Minibinder swaps against a gamma-glutamylcyclotransferase

The target is a gamma-glutamylcyclotransferase from Burkholderiaceae.

Target sequence: MTTAMHDTSGIGEGNEGGDHEAARDDACHAFVYGTLRAGEINDMRLAAARHGIAAPIYVGTTSLGGRLYDFGAYPGMVLARADEGGASRVVGDVYRIPAALVPVLDEIEEVYPGEPGRFVREVHEVECGGTTYACIVYPVSESAVVRLPRIDGGDWVAYRRARDGADTSGVSGAPAISEDASRKALNERQAS

Starting binder sequence: PSPAAAAARRYRYREYRRLLRYAILKSGDPEAVLREFKRLLAEADGDFTDEDAEQMFNEVRAL

In silico complex, binder last:
Amino acid sequence: MTTAMHDTSGIGEGNEGGDHEAARDDACHAFVYGTLRAGEINDMRLAAARHGIAAPIYVGTTSLGGRLYDFGAYPGMVLARADEGGASRVVGDVYRIPAALVPVLDEIEEVYPGEPGRFVREVHEVECGGTTYACIVYPVSESAVVRLPRIDGGDWVAYRRARDGADTSGVSGAPAISEDASRKALNERQAS
Amino acid sequence: PSPAAAAARRYRYREYRRLLRYAILKSGDPEAVLREFKRLLAEADGDFTDEDAEQMFNEVRAL
């Protein structure tokens, strides 16, 4: 069970040495590892544009300790616990984002106050280019990934392209609705 | 239905809506996506009707 109920003050306040936009109280950072990445179906830059929100600023690509799993249409990352060796890494992009974008990301990831969901919003330190950022991250729990295929390279974009080719049009009308939802619903009984 | 069954149904509803959103984002024809989604959902999960699929569709459009 991920209790991860950190204070919601996830809005960033840092001054970043390599990124000289004036850090006003409405900016923060995100580490995105799956469908929110550039060129993926939920590309965060396109989501911001659809909502009239200022474009996220790419900081860099790095990794975070954890394991990545394949839910079919999207991945889920389980963060490394402190007592794990930390050898497994998940590749992701760090962005500086307007705080106004966070509710949009929550909606995309189906994160709702007081309701259990597949993803949770947490803040974690992410090292990128010699700088450490407090990043919004959307991990999943250990229980959510039972019996799912592991993505050993930890890189969703590389994995998805190898699995599906560069073009995703061949997956039309074939979401893994029954298998994925049924398994998660059974697991959810224990969490409530 | 029990509170646990209702919660499980709400969870499945949100997951199906997420998959519908992905399909719409890939397609230039959302209405064709909705028709196919209704067919697949009815085959996959008898707890959900065409009206449920239409509600999901309307909600996805608001995003």

Every structure and effect described here rests on computational prediction rather than measurement.

Trial 1. The swaps R14V and Y16V, both in the binder's first helix, together have a negative predicted effect. In the starting design, R14 lies against target Y112, forms a salt bridge with target E115 and hydrogen-bonds to the backbone of target P116, while Y16 rests on target A181. Valine is short and has no polar group: V14 meets only target E110, V16 just grazes target A185, and the pose shifts. Lost reach and lost polar bonds are a likely cause, though the cost cannot be divided between the swaps. The starting design remains the incumbent, the best design so far.

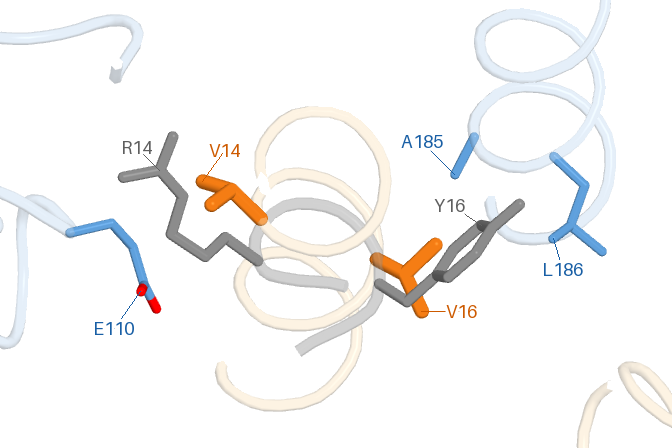
R14V and Y16V near target E110, A185 and L186, with the old binder laid onto the new pose, old side chains in gray, new ones in orange and target residues in blue. Only one of the repeated predictions is pictured each time, with dashes for its possible hydrogen bonds; the text follows the consensus of the predictions, so the two can differ.

Trial 2. With R21V, further along the first helix, predicted affinity falls sharply. Binder R21 sits close to target R50, so removing its positive charge might seem to relieve a repulsion. The valine variant, however, cannot be placed on the target with confidence, and the starting contacts do not explain the loss. The incumbent keeps R21.

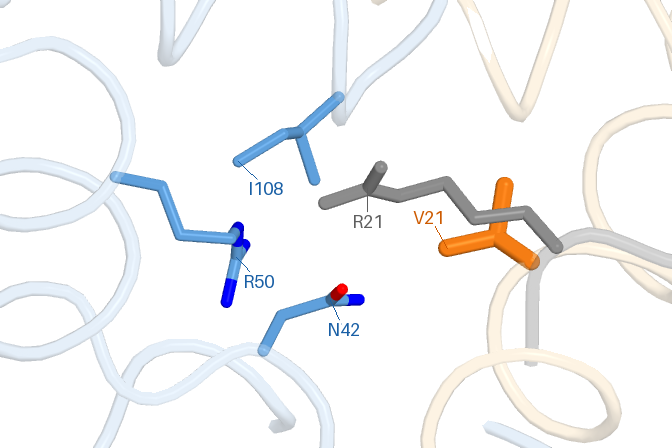
R21V near target N42, R50 and I108, with the variant laid onto the earlier design's pose.

Trial 3. R18N, in the first helix, is predicted to weaken binding. Binder R18 lies against target Y74, E110 and F119, and it holds target E109 through both a salt bridge and a backbone hydrogen bond. Arginine suits such a site because its long, flat-tipped side chain can rest on aromatic rings while delivering a positive charge. The short, neutral asparagine probably cannot fill that role, although the variant has no reliable pose to inspect. The swap is dropped.

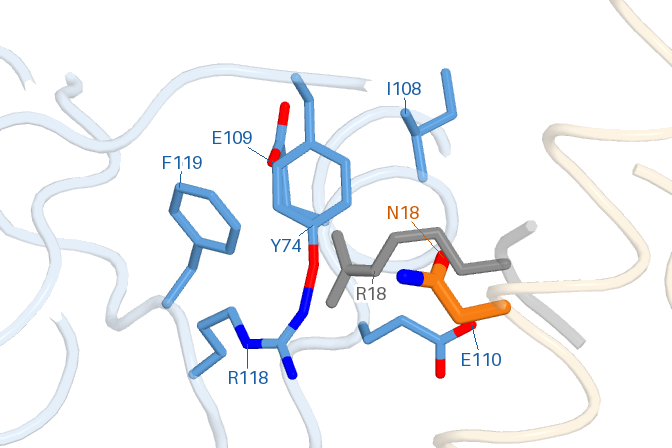
R18N among target Y74, I108, E109, E110, R118 and F119.

Trial 4. Pairing R14H with R17K in the first helix gives a far better predicted binder. H14 gives up the arginine's bonds to target E115 and P116, stays against target Y112, and now touches and hydrogen-bonds to target E110. K17 preserves the salt bridge to target E110 and the hydrogen bond to target Y112, and adds close packing against E110. As the pose shifts, binder R10 and Y11 reach target P116, while binder R21 leaves the neighborhood of target R50 and bonds to the backbone of target E107. The smaller side chains may let the helix seat more snugly, but this trial does not separate their contributions. Both swaps enter the incumbent.

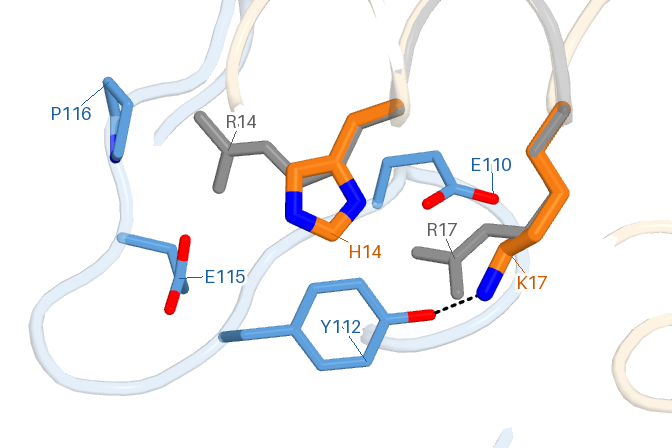
R14H and R17K beside target E110, Y112, E115 and P116, with the old binder laid onto the new pose.

Trial 5. R18F is predicted to destabilize the complex greatly. The phenylalanine touches the same target residues as the arginine, Y74, E109, E110 and F119, but makes neither the salt bridge nor the backbone hydrogen bond to E109. Elsewhere, binder Y11 loses its hold on target R118, and binder R21 is again near the like charge of target R50. The inference is that filling this site is not enough and that its polar bonds matter. R18 stays.

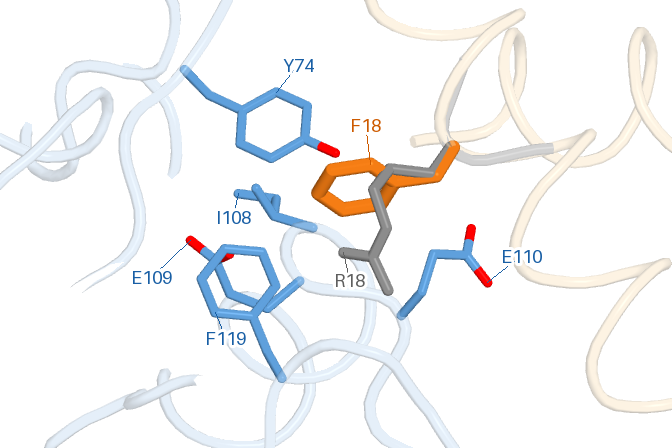
R18F among target Y74, I108, E109, E110 and F119, with the old binder laid onto the new pose.

Trial 6. A23D in the first helix comes with F37Y in the second, and predicted affinity rises. In the incumbent, neither A23 nor F37 touches the target consistently. D23 now rests on target P175 and hydrogen-bonds to the backbone of target A176, while Y37 meets target I177. Binder Y16 and L19 also gain contact with I177. A176 lies where a target loop gives way to helix, a setting in which exposed backbone NH groups often welcome an aspartate. The pair seems to secure this nonpolar patch, though neither swap can be credited alone. Both are carried forward.

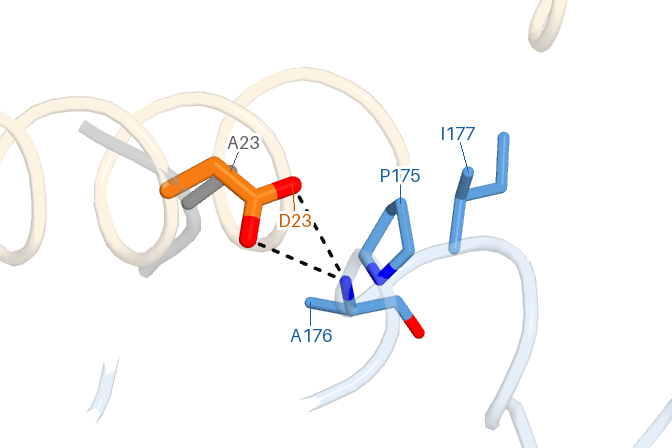
A23D beside target P175, A176 and I177.

Trial 7. Combining H14Y in the first helix with A44W in the second yields a poorer predicted binder. In the current incumbent, H14 hydrogen-bonds to target E110 and E115, whereas Y14 lies against target Y112 and E115 without either bond. W44 reaches target K184, where the alanine has no lasting contact. The pose shifts, and the salt bridge to target E110 passes from binder K17 to binder R18. The added bulk may not repay the disturbed polar network, but either swap could be responsible. Neither is kept.

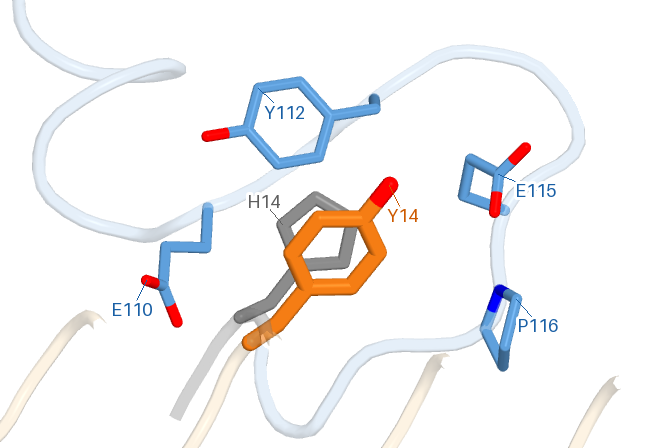
H14Y near target E110, Y112, E115 and P116.

Trial 8. The predicted effect of E15N, in the first helix, is strongly negative. Binder E15 hydrogen-bonds to target Y74 and lies along target R118, with which it forms a salt bridge. Asparagine is shorter and uncharged, and it only brushes R118. In the shifted pose, binder Y11 loses its hydrogen bond to R118, and binder R18 comes close to that same positive residue. The glutamate plausibly both anchors the target's arginine and offsets the binder's nearby positive charge. The incumbent is unchanged.

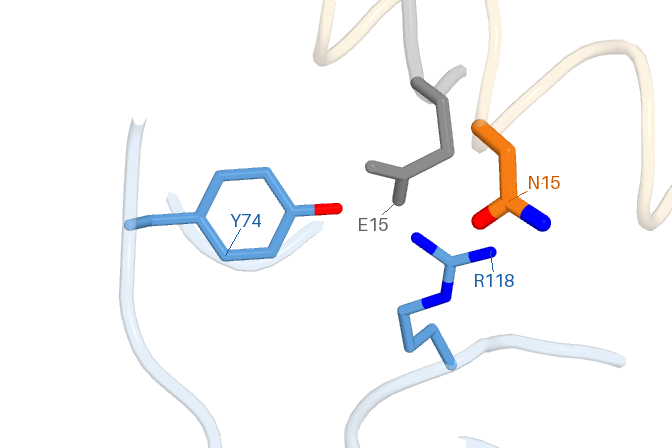
E15N beside target Y74 and R118.

Trial 9. L63E, in the loop at the binder's C-terminus, is predicted to weaken binding severely. The leucine rests against target H51 and E107, while the glutamate finds no stable partner and the binder takes a different pose. A likely reading is that the swap removes a useful nonpolar contact and brings a negative charge toward the already acidic E107. L63 is retained.

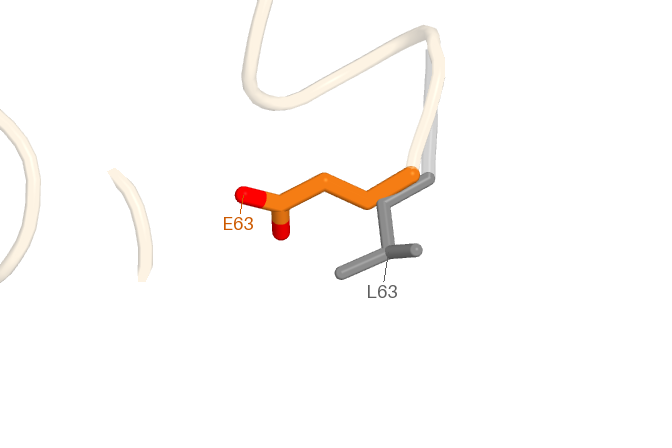
L63E with the old binder laid onto the new pose and no target residue near enough to be drawn.

Trial 10. E15T makes a much poorer predicted binder. Like asparagine, threonine only skims target R118 and reproduces neither the salt bridge to it nor the hydrogen bond to target Y74. The pose shifts again, with binder Y16 leaving target I177 for target L186 and R189. Both replacements are shorter than glutamate and neutral, so length, charge or both may be what this position needs. E15 stays.

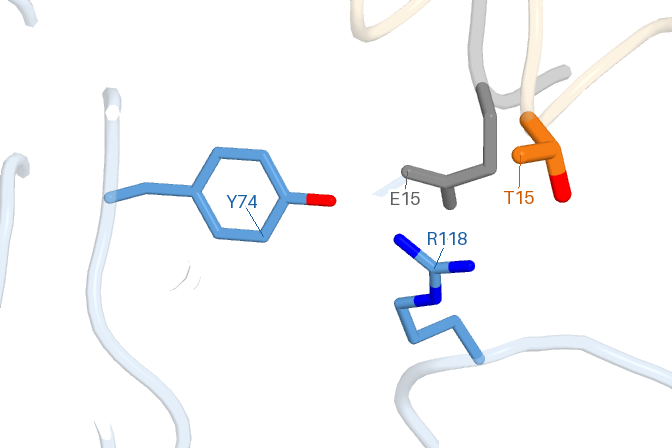
E15T beside target Y74 and R118.

Trial 11. When R21K and Y22R are made together in the first helix, predicted affinity falls steeply. In the incumbent, R21 hydrogen-bonds to the backbone of target E107, leans on target I108 and forms a salt bridge with target E110. Binder Y22 nestles against target T35, A73 and Y74. Lysine keeps the charge but lacks arginine's broad hydrogen-bonding tip, and arginine at position 22 puts a flexible cation in place of an aromatic ring. Either could hurt, but the variant has no trustworthy pose to settle the matter. Both swaps are discarded.

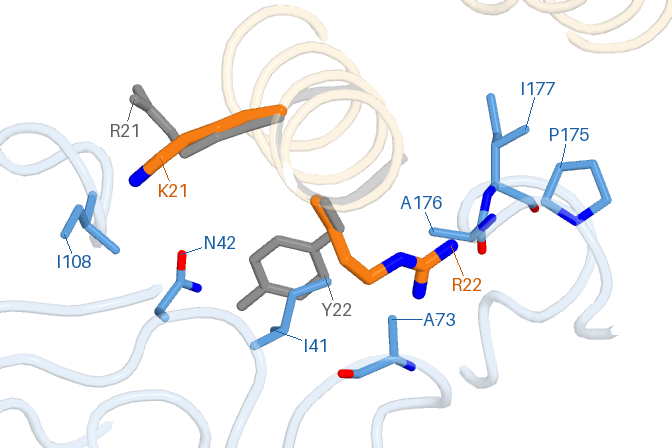
Y22R and R21K near target I41, N42, A73, I108, P175, A176 and I177, with the variant laid onto the earlier design's pose.

Trial 12. The neighboring swaps H14V and E15G are predicted to destabilize the complex by a wide margin. V14 still touches target E110 and Y112 but cannot make histidine's hydrogen bonds to target E110 and E115. G15 has no side chain to bond with target Y74 or R118, and glycine also tends to loosen a helix. The pose shifts. The loss agrees with the other replacements of binder E15, so the valine's share is uncertain. The incumbent stands.

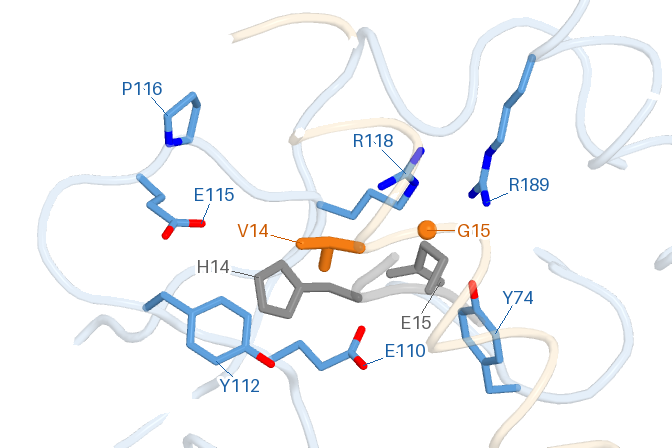
H14V and E15G near target Y74, E110, Y112, E115, P116, R118 and R189.

Trial 13. R18K and D23E, both in the first helix, have a large negative predicted effect. Each preserves charge, and K18 even keeps the salt bridge to target E109, but its backbone hydrogen bond moves from E109 to target I108. E23, one methylene longer than aspartate, loses the contacts with target P175 and A176. The pose shifts, and binder L19 parts from target Y74. Side-chain geometry appears to matter beyond charge at one or both positions. Neither swap is adopted.

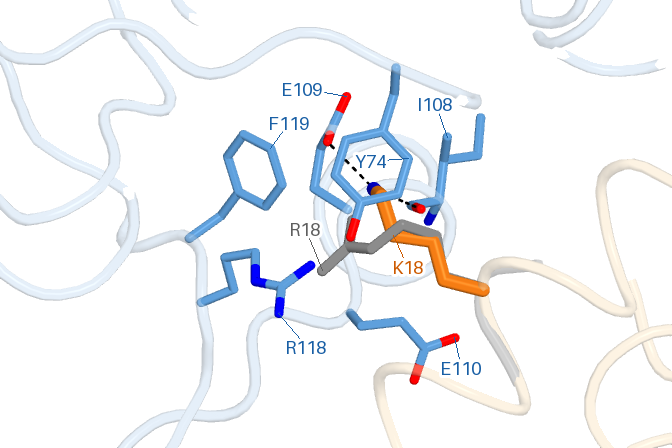
R18K among target Y74, I108, E109, E110, R118 and F119.

Trial 14. K17R, which restores the starting residue, is predicted to weaken binding. The arginine keeps the salt bridge to target E110 and the hydrogen bond to target Y112, and adds a salt bridge to target E107, but it lacks lysine's packing against E110. In the shifted pose, binder Y16 comes off target I177 and binder L19 off target Y74. This single swap shows that lysine is favored in the present design, perhaps because the seating of the whole helix outweighs an extra charge pair. K17 remains.

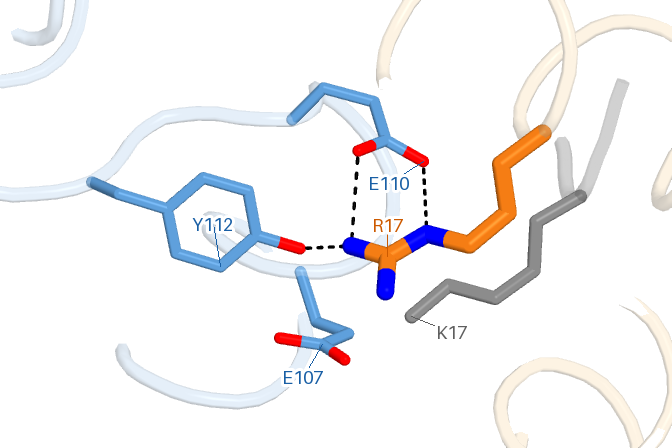
K17R beside target E107, E110 and Y112.

Trial 15. Y11I, in the first helix, is predicted to stabilize the complex. The tyrosine lies along target P116, G117 and R118 and hydrogen-bonds to R118. Isoleucine keeps only the contacts with P116 and G117, yet binder A7 now reaches P116 and binder Y22 regains target I41. A compact nonpolar side chain may fit this proline and glycine stretch of loop better, although the contacts at position 11 alone do not explain the gain. The swap joins the incumbent.

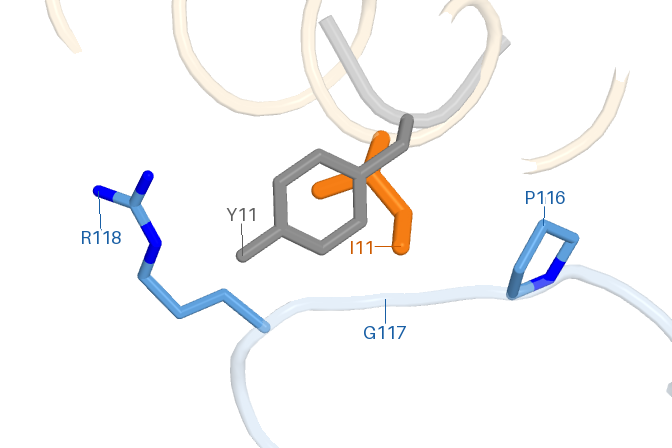
Y11I beside target P116, G117 and R118.

Trial 16. With R18Q in the first helix and Y37F in the second, the design is a far poorer predicted binder. Glutamine lacks the charge that binder R18 offers target E109, and phenylalanine removes the hydroxyl from a ring that rests on target I177. No dependable pose emerges, so the new contacts are unknown. The earlier results at position 18 make R18Q the likelier cause, but Y37F is not tested alone. Both swaps are dropped.

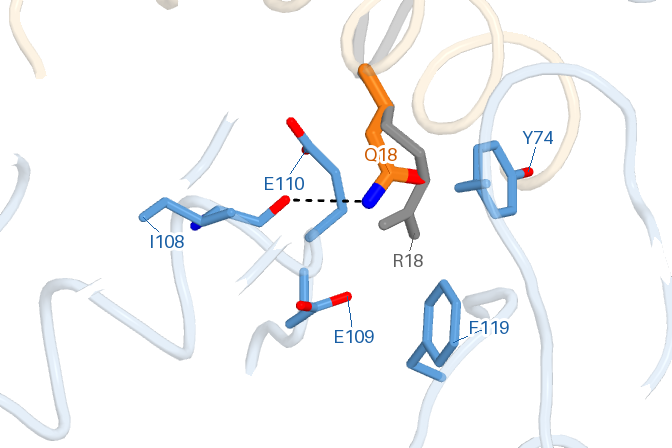
R18Q among target Y74, I108, E109, E110 and F119.

The best design overall is the incumbent from trial 15, which carries Y11I, R14H, R17K, A23D and F37Y. It is a far better predicted binder than the starting design, and its interface is modelled with confidence.

Final binder sequence: PSPAAAAARRIRYHEYKRLLRYDILKSGDPEAVLREYKRLLAEADGDFTDEDAEQMFNEVRAL

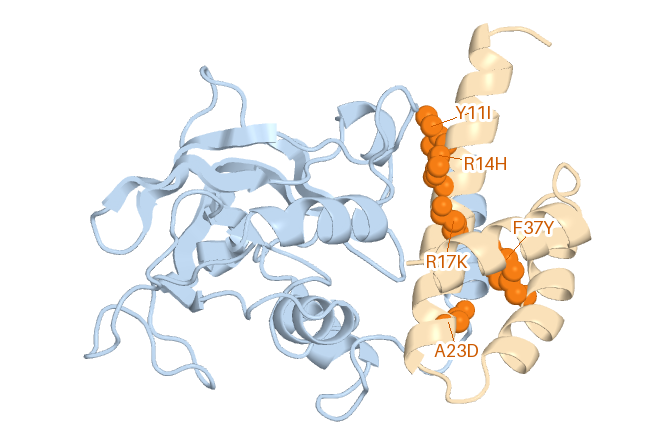
The whole final complex, with the target in pale blue, the binder in pale orange and the side chains that differ from the start as orange spheres.

The predictions favor a binder whose first helix meets the target's acidic stretch from E107 to E115 with closely fitted polar side chains. On the binder, that means arginine at 18 for target E109 and the nearby aromatic rings, lysine at 17 for target E110, and arginine at 21 for E110 and the backbone of target E107. Histidine at 14 fits the same network, though it is only tested alongside other swaps. Binder position 15 calls for the opposite charge, a glutamate that reaches target R118 and Y74.

Around this polar center, the favored design places a compact nonpolar residue at 11 against target P116, an aromatic ring at 22 against target A73 and Y74, and leucine at 63 against target H51 and E107. Aspartate at 23 and tyrosine at 37, favored as a pair, join binder Y16, L19 and L40 around target P175 to I177. The predictions argue against short or neutral residues at binder positions 15, 18 and 21, against an acid at 63, and against assuming that side chains of the same charge are interchangeable.